Engineer: What is the target?

Analyst: It is a DUF3168 domain-containing protein, possibly just one domain of it, and the binder is an antibody Fv. Every structure and effect here is computed from a model of the interface rather than measured.

Engineer: The target sequence is: MEESLISAIGRALPGVDVYHDFAPEEAEFPLVIVQRVGGAGCLFLDHNDDGYEVRFSVSVWDVDRLGAVEKSRAVERSVLDSLEGYALSAADAVVLDDGRRGMVQDFVFMTV

The starting Fv, with its heavy chain (HC) and light chain (LC) each numbered sequentially, is: VH: QVQLQQSGTELKKPGASVKISCKATGYDITENFMEWIKQRPGHGLEWIGEILTAYDYINYNENFKGKATFTANTSSNTVYMQLSSLTSEDSAVYYCARLSDEDYFDYWGQGTLVTVSA VL: DIVMTQSQKFMSTSVGDRVSVTCKASQNILDKLAWYQEKPGQSPKTLIYSATKRASGVPDRFTGSASGTDFTLTITNVQSEDLAEYFCQQSFPPPFTFGGGTKLEIK

Structure prediction before any mutation:
Amino acid sequence: MEESLISAIGRALPGVDVYHDFAPEEAEFPLVIVQRVGGAGCLFLDHNDDGYEVRFSVSVWDVDRLGAVEKSRAVERSVLDSLEGYALSAADAVVLDDGRRGMVQDFVFMTV
Amino acid sequence: QVQLQQSGTELKKPGASVKISCKATGYDITENFMEWIKQRPGHGLEWIGEILTAYDYINYNENFKGKATFTANTSSNTVYMQLSSLTSEDSAVYYCARLSDEDYFDYWGQGTLVTVSA
Amino acid sequence: DIVMTQSQKFMSTSVGDRVSVTCKASQNILDKLAWYQEKPGQSPKTLIYSATKRASGVPDRFTGSASGTDFTLTITNVQSEDLAEYFCQQSFPPPFTFGGGTKLEIK
């Protein structure tokens, strides 16, 4: 699932670096960070059901608000058009200590 | 020159709705965030929220979720704010303002007075 | 939410004086602070952005300064047309927040 998510992000934002968990301190903006942030299993008492929920946090970072919003919307569209999942909510605006702008959105997928 | 022209004064009864327009000239509204601000006498200025029409992005102040609704007509270069279920606490001057690329409000509408009384 | 505090609600001064309007942020906002002027019967007008930068057409007698989370708008050689209310506003993250305002009266 993570590979498919990264691929969808790459299609939305060609040439933008995508990182797992955190970006290096000197990473160039814009960039994307993908992090698995939990999930829930769907189990039956008689036997283990193969389906369970996984959640990923996708944060898009840029130097300004316009760039961050633009890229976040492009990522959302690509992910939801090409993968079977949903967004928990609209993306949330965030800011780094150095004033760089970000948009954070969680996506949920059912996997086997 | 950039101008933001708002619709005129509104007199409303409690429980009604009002829709305020903000027509932009001198730039394309898809280029910038548009901000909405409430000003009540003695209560200062309060940010209602913002819209970026190019990407269908809307961000409401939590205090105004369910109260305010933003829409736009890009062909008329106009943004709208609707206020629902009006109470006397909604009596205020409402401004639209453009967010500059430097993250400050560089152009303000002239304000729209909304008065809610029985 | 970031609270912007203007502790002085009213100030009185005379033409030719120097006056300073202060604003304190409840947390670090870098330089993401603007000062607005609202004259009676008019919509707000931007004086200062990015804490210290003067907006186009604003007289150089208006200056902004910052020290940590403490921000100051200084008006030198105060003129009678400076009768207004002055607001600070942060644009670091939404929700954007305003100071309570400082009314400047000119004797």
């Amino acid at each position: 699932m993570e590979e498919s998510l990264i691929s969808a992000i790459g299609r939305a934002l060609p040439g933008v670096d995508v990182y797992h968990d955190f970006a290096p301190e000197e990473a160039e903006f814009p960039l994307v960070i993908v992090q698995r942030v939990g999930g829930a299993g769907c189990l039956f008492l008689d036997h283990n059901d193969d389906g369970y929920e996984v959640r990923f946090s996708v944060s898009v970072w840029d130097v300004d608000r316009l760039g961050a919003v633009e890229k976040s919307r492009a990522v959302e569209r690509s992910v939801l058009d090409s993968l079977e999942g949903y967004a928990l909510s609209a993306a949330d605006a965030v800011v780094l200590d150095d004033g760089r702008r970000g948009m954070v959105q969680d996506f949920v997928f059912m996997t086997v | 020159q950039v101008q933001l022209q708002q619709s005129g004064t509104e007199l409303k009864k409690p429980g009604a709705s009002v829709k305020i327009s903000c027509k932009a000239t001198g730039y394309d509204i898809t280029e910038n965030f548009m901000e909405w601000i409430k000003q009540r006498p003695g209560h200062g200025l309060e940010w209602i929220g913002e819209i970026l029409t190019a990407y269908d992005y809307i961000n409401y102040n939590e205090n105004f979720k369910g109260k305010a609704t933003f829409t736009a007509n890009t062909s008329s270069n106009t943004v709208y704010m609707q206020l629902s279920s009006l109470t006397s606490e909604d009596s205020a001057v409402y401004y639209c303002a453009r967010l500059s690329d430097e993250d400050y409000f560089d152009y303000w509408g002239q304000g729209t007075l909304v008065t809610v009384s029985a | 939410d970031i609270v912007m505090t203007q502790s002085q609600k009213f100030m009185s001064t005379s033409v030719g004086d120097r006056v300073s309007v202060t604003c304190k942020a409840s947390q670090n906002i870098l330089d993401k602070l603007a000062w607005y002027q609202e004259k009676p019967g008019q919509s707000p007008k931007t004086l200062i952005y990015s804490a210290t930068k003067r907006a186009s057409g604003v007289p150089d007698r208006f200056t902004g300064s910052a020290s940590g989370t403490d921000f100051t708008l200084t008006i030198t050689n105060v003129q009678s047309e400076d009768l207004a209310e002055y607001f600070c506003q942060q644009s670091f993250p939404p929700p954007f927040t305003f100071g309570g305002g400082t009314k400047l009266e000119i004797k």

Where is the site?

Analyst: It spans a helical face of the target, from R65 to R77, and a strand region including V95 and R101. On the helix, HC F33, L52, Y55 and Y57 cover a patch around target L66 and V69, while HC E50 pairs with target R65. On the strands, LC F92 rests on target V95, and HC D103 pairs with target R101. Each step is compared with the template, the best design so far.

Engineer: What does HC F33L + LC L30F do?

Analyst: It is predicted to bind far worse. In the template, F33 in CDR-H1 lies against target R65 and L66, and L30 in CDR-L1 against target D98. Leucine may cover the helix less well than a ring, but the variant has no reliable pose to check.

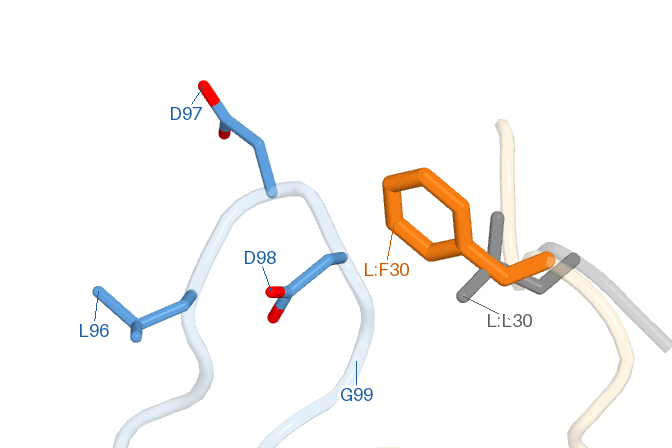
LC L30F near target L96, D97, D98 and G99, with the old side chain gray, the new one orange and the target's residues blue. These views use one predicted model apiece and draw its polar contacts as dashes; only those that persist from model to model count as bonds in the text.

Engineer: And HC F33Q + HC Y57N + LC P94G?

Analyst: Predicted binding is much worse, and the placement is uncertain. Small polar amides replace both F33 and the CDR-H2 ring that covers target V69 and M103, which plausibly costs hydrophobic packing. Glycine may also loosen CDR-L3.

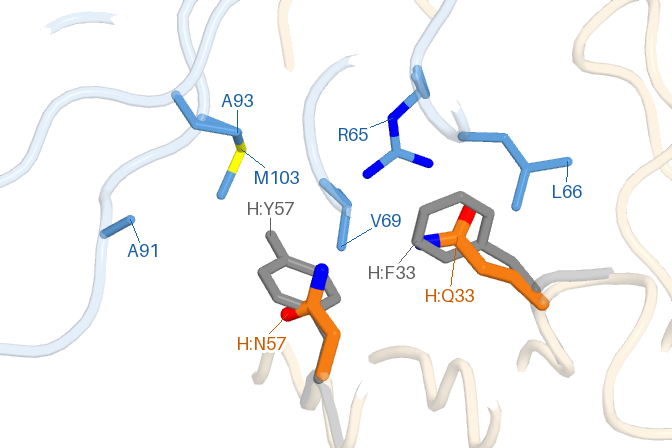
HC Y57N and F33Q, laid onto the template's pose, near target R65, L66, V69 and M103.

Engineer: How about HC Y55E + HC Y57D + HC D101I?

Analyst: This is predicted to bind far worse, with no dependable pose. Both tyrosines pack on target V69, and Y55 also on E70 and R73. Acids probably suit that partly nonpolar, partly acidic surface poorly. HC D101, in CDR-H3, has no lasting contact to lose.

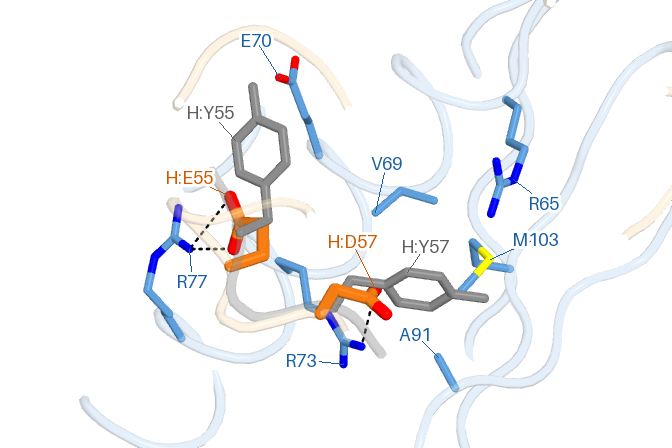
HC Y55E and Y57D near target V69, E70, R73 and M103.

Engineer: What happens with LC K32F + LC P93L?

Analyst: The pair is predicted to bind better and becomes the template. K32 in CDR-L1 puts a positive charge beside target R101, whereas phenylalanine packs against R101 and G99, presumably relieving repulsion. In CDR-L3, leucine lies along target A93, V94 and V95, where proline only grazes the surface. LC L30 loses its contact with target D98. Either substitution could account for the gain.

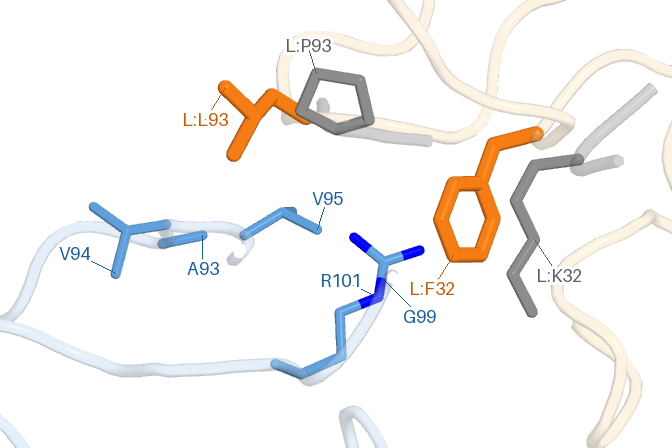
LC P93L and K32F near target A93, V94, V95, G99 and R101.

Engineer: Next, HC F33S + HC Y55R + LC F96Y?

Analyst: The prediction is for much worse binding, and no pose stands out. Serine removes the ring over target R65, L66 and V69, while arginine could repel target R73. LC F96, which leans on target R65, also gains a hydroxyl, so the causes are entangled.

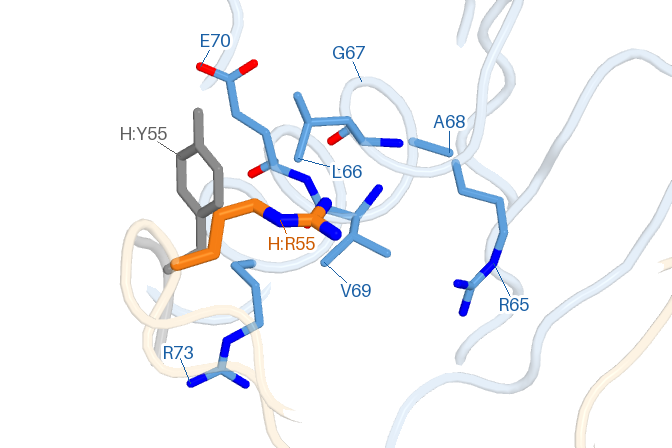
HC Y55R, laid onto the template's pose, near target V69, E70 and R73.

Engineer: What about HC E31I + HC F33Y?

Analyst: It is predicted to bind far worse. HC position 31 only brushes target L66 either way. Y33 keeps target R65 but loses L66 and V69, suggesting that its hydroxyl fits that nonpolar patch badly. HC Y55 also loses a hydrogen bond to target E70.

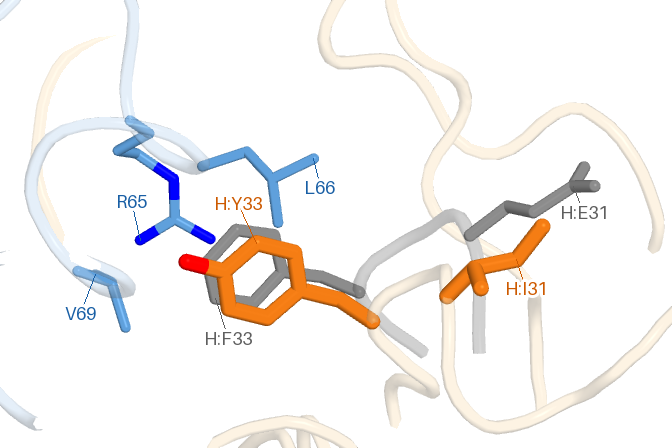
HC F33Y and E31I near target R65, L66 and V69.

Engineer: And HC L52V + LC L93A?

Analyst: Predicted binding is about the same, so the template stays. Valine in CDR-H2 still reaches target L66. Alanine gives up the packing along target A93 to V95, while HC Y55 and LC L30 pick up contacts. Either those compensate, or the leucine matters less than its contacts suggest.

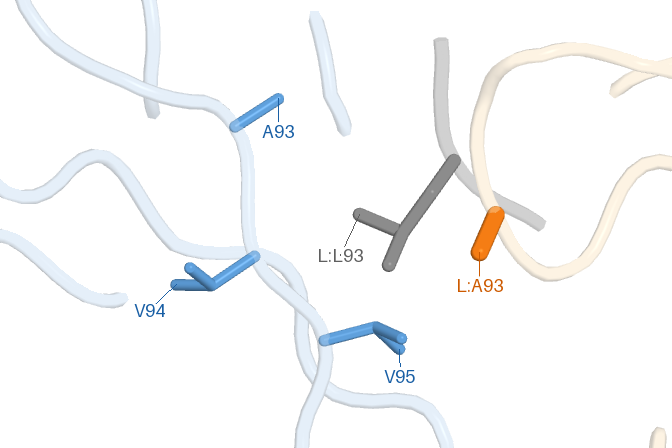
LC L93A near target A93, V94 and V95.

Engineer: What comes of HC L99I + HC D101E + LC S91T?

Analyst: This is predicted to bind better, and all three are carried into the template. Neither new CDR-H3 residue holds a steady contact, and T91 in CDR-L3 keeps serine's backbone hydrogen bond to target R101. HC Y57 gains packing on target R73, but the contacts do not clearly explain the improvement.

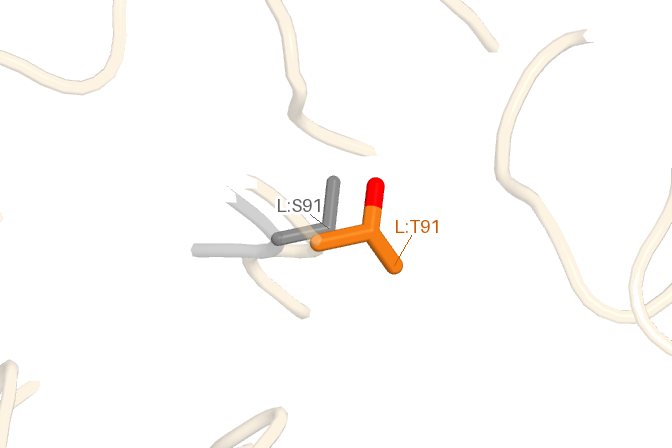
LC S91T, with no target residue close enough to be drawn.

Engineer: How does LC F92Y + LC L93D fare?

Analyst: Far worse binding is predicted. Y92 preserves the packing on target V95 and the backbone hydrogen bond to R101. D93, however, hardly reaches the strand that leucine covers. Since the variant with alanine there holds its ground, a charge beside nonpolar residues is a likelier problem than lost bulk.

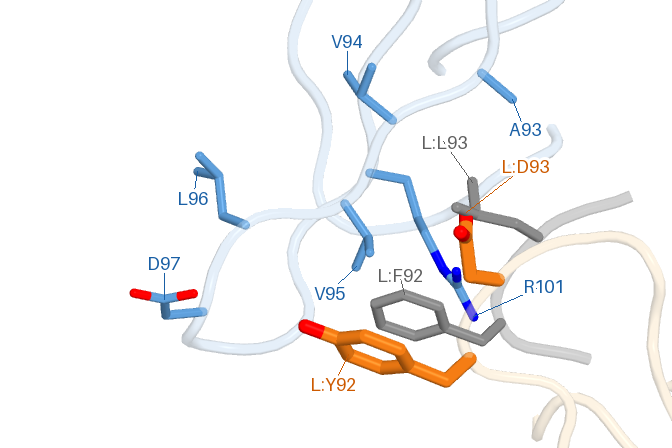
LC F92Y and L93D near target A93, V94, V95 and R101.

Engineer: And HC E50F + HC Y57R + LC P94K?

Analyst: It is predicted to bind much worse and has no trustworthy pose. The salt bridge from E50 in CDR-H2 to target R65 is removed, and positive charges arrive near target R73 and R65. All three changes plausibly work against this arginine-rich face.

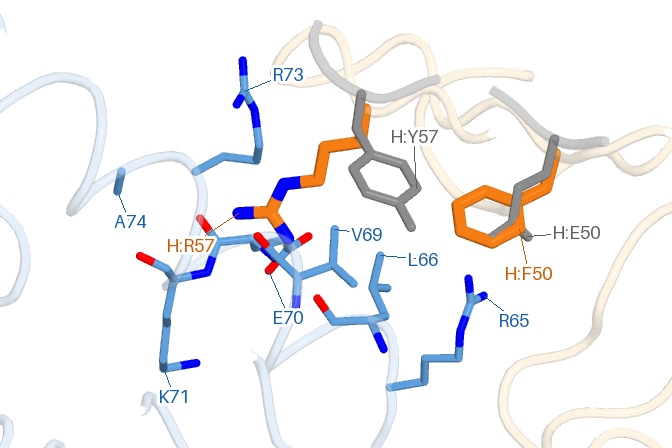
HC Y57R and E50F, laid onto the template's pose, near target R65, V69 and R73.

Engineer: What about HC Y57M + LC F32H?

Analyst: Predicted binding is far worse, with the placement unresolved. Flexible methionine replaces the ring on target V69 and R73, and a smaller, more polar ring replaces the one on target G99 and R101. Packing could suffer at both ends of the site.

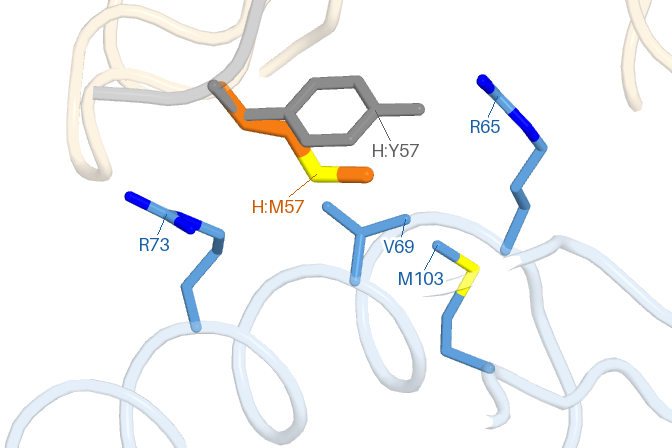
HC Y57M, laid onto the template's pose, near target R65, V69, R73 and M103.

Engineer: Then HC Y57F + LC L30K + LC L93D?

Analyst: The variant is predicted to bind far worse. F57 keeps target V69 and trades R73 for M103, while K30 gains contact with target D98. D93 retains only target V95. Aspartate there is shared with an earlier large drop, making it a suspect, though it is never tested alone.

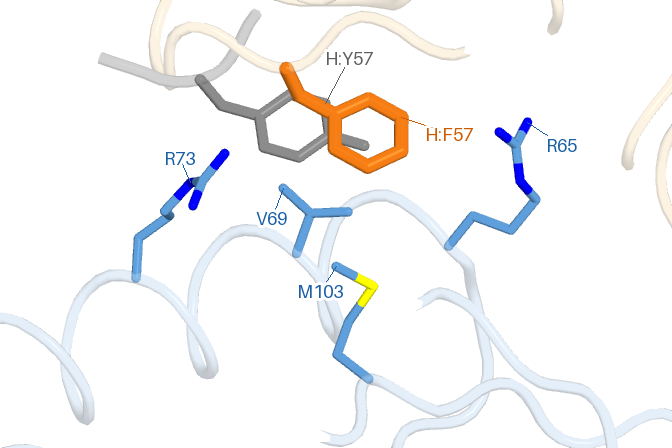
HC Y57F near target R65, V69, R73 and M103.

Engineer: What does HC A54E + LC F32Q + LC T91Q give?

Analyst: It is predicted to bind worse. HC position 54 stays off the target, and Q91 keeps the backbone hydrogen bond. Q32 hydrogen-bonds to target R101 instead of packing on it, and HC D103 loses its salt bridge to that arginine. The new bond apparently does not repay those losses.

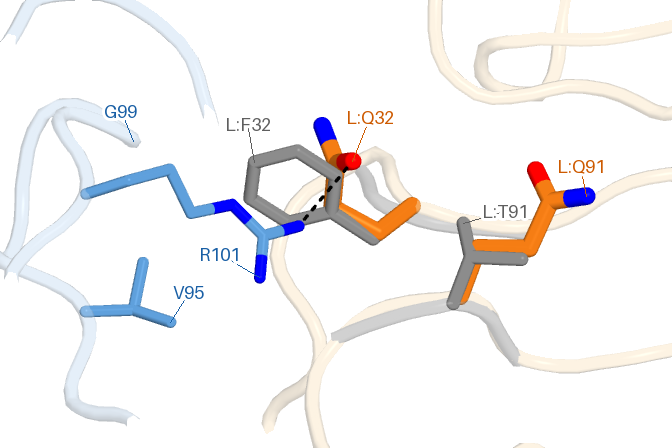
LC F32Q and T91Q near target V95, G99 and R101.

Engineer: And HC D56Q + LC T91Y + LC F92D?

Analyst: Much worse binding is predicted. The pose shifts, and D92 forms a salt bridge with target R100 but loses the ring's packing on V95. In CDR-H2, Q56 gives up aspartate's salt bridge to target R77 and its backbone hydrogen bond to R73. Bulky Y91 keeps its bond to target R101 but may contribute to the shift.

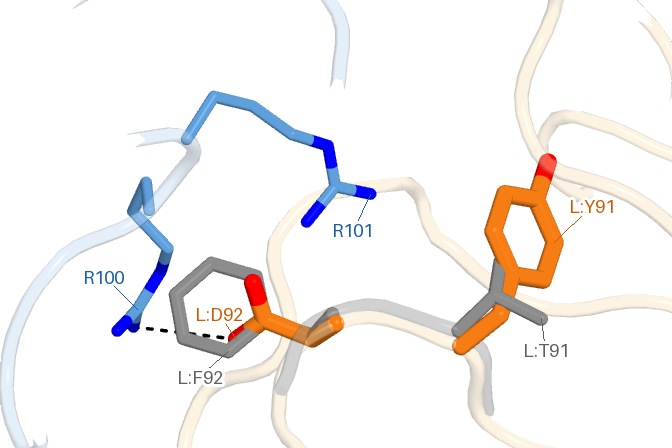
LC F92D and T91Y near target R100 and R101, with the old binder laid onto the new pose.

Engineer: How about HC Y55W + HC D56E + HC Y57F?

Analyst: Predicted binding is essentially unchanged, and the template is kept. Tryptophan extends onto target A74 and R77 and hydrogen-bonds to E70, while E56 loses the R77 salt bridge, so these may cancel. F57 packs on target V69 and R73 as tyrosine does, suggesting that the hydroxyl is dispensable.

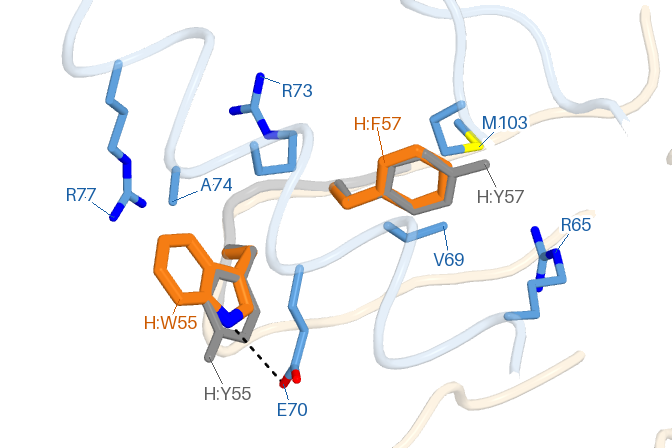
HC Y55W and Y57F near target V69, E70, R73, A74 and R77.

Engineer: What happens with HC I99D + HC E101Y + LC F32Y?

Analyst: It is predicted to bind far worse, despite added contacts. HC D99 and E35 form salt bridges with target R65, and HC Y101 packs on target L66. Y32 keeps its packing and adds a hydrogen bond to the target G99 backbone. These contacts do not explain the drop, although burying clustered acids may be costly.

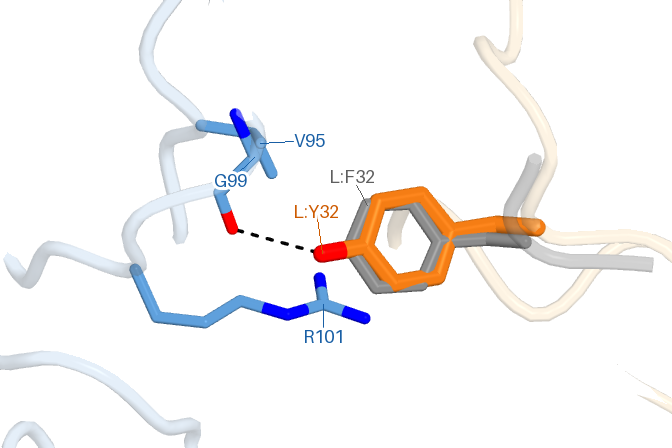
LC F32Y near target V95, G99 and R101.

Engineer: And HC E102T + HC D103G + LC F32H?

Analyst: The prediction is far worse binding. HC position 102 has no steady contact either way, but glycine removes the CDR-H3 salt bridge to target R101. Histidine swaps packing on target G99 and R101 for a hydrogen bond, so that arginine probably loses both its counter-charge and its nonpolar cover.

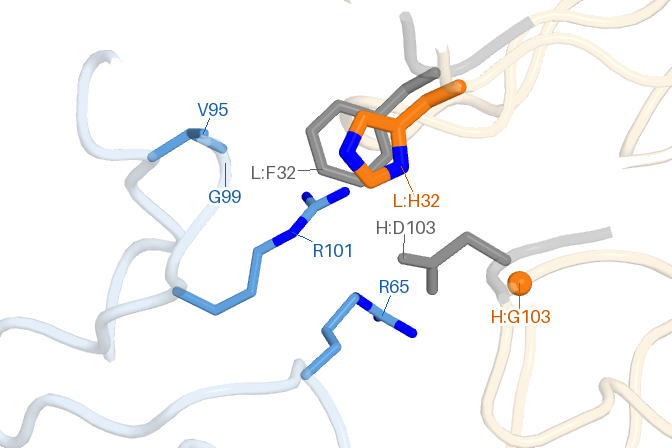
LC F32H and HC D103G near target R65, V95, G99 and R101.

Engineer: Which design is best overall?

Analyst: The one carrying HC L99I + HC D101E + LC K32F + LC S91T + LC P93L. It is predicted to bind far better than the start, with moderate confidence in the modelled interface.

Its sequence is: VH: QVQLQQSGTELKKPGASVKISCKATGYDITENFMEWIKQRPGHGLEWIGEILTAYDYINYNENFKGKATFTANTSSNTVYMQLSSLTSEDSAVYYCARISEEDYFDYWGQGTLVTVSA VL: DIVMTQSQKFMSTSVGDRVSVTCKASQNILDFLAWYQEKPGQSPKTLIYSATKRASGVPDRFTGSASGTDFTLTITNVQSEDLAEYFCQQTFLPPFTFGGGTKLEIK

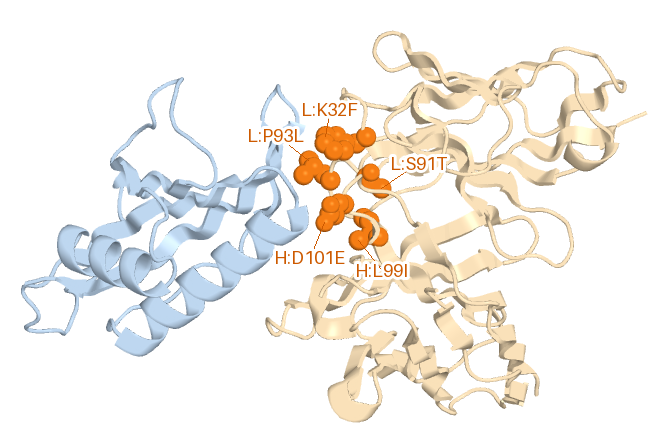
The whole final complex, with the target pale blue, the binder pale orange and side chains that differ from the start as orange spheres.

Engineer: So what does this target want from a binder?

Analyst: Every step combines substitutions, so single-position preferences are inferences. On the helix, the predictions favor phenylalanine at HC 33, an aliphatic residue at HC 52 and aromatic rings at HC 55 and 57, covering target L66, V69 and the neighboring arginines. Acids at HC 50, 56 and 103 pair with target R65, R77 and R101.

On the strands, they favor phenylalanine at LC 32 against target G99 and R101, and a small residue such as threonine at LC 91. A ring at LC 92 and a nonpolar residue at LC 93 suit target V95, while LC F96 packs on target R65.

They disfavor positive charges facing the arginines, aspartate at LC 93, and trading packed rings for polar side chains, even when that buys a new hydrogen bond or salt bridge.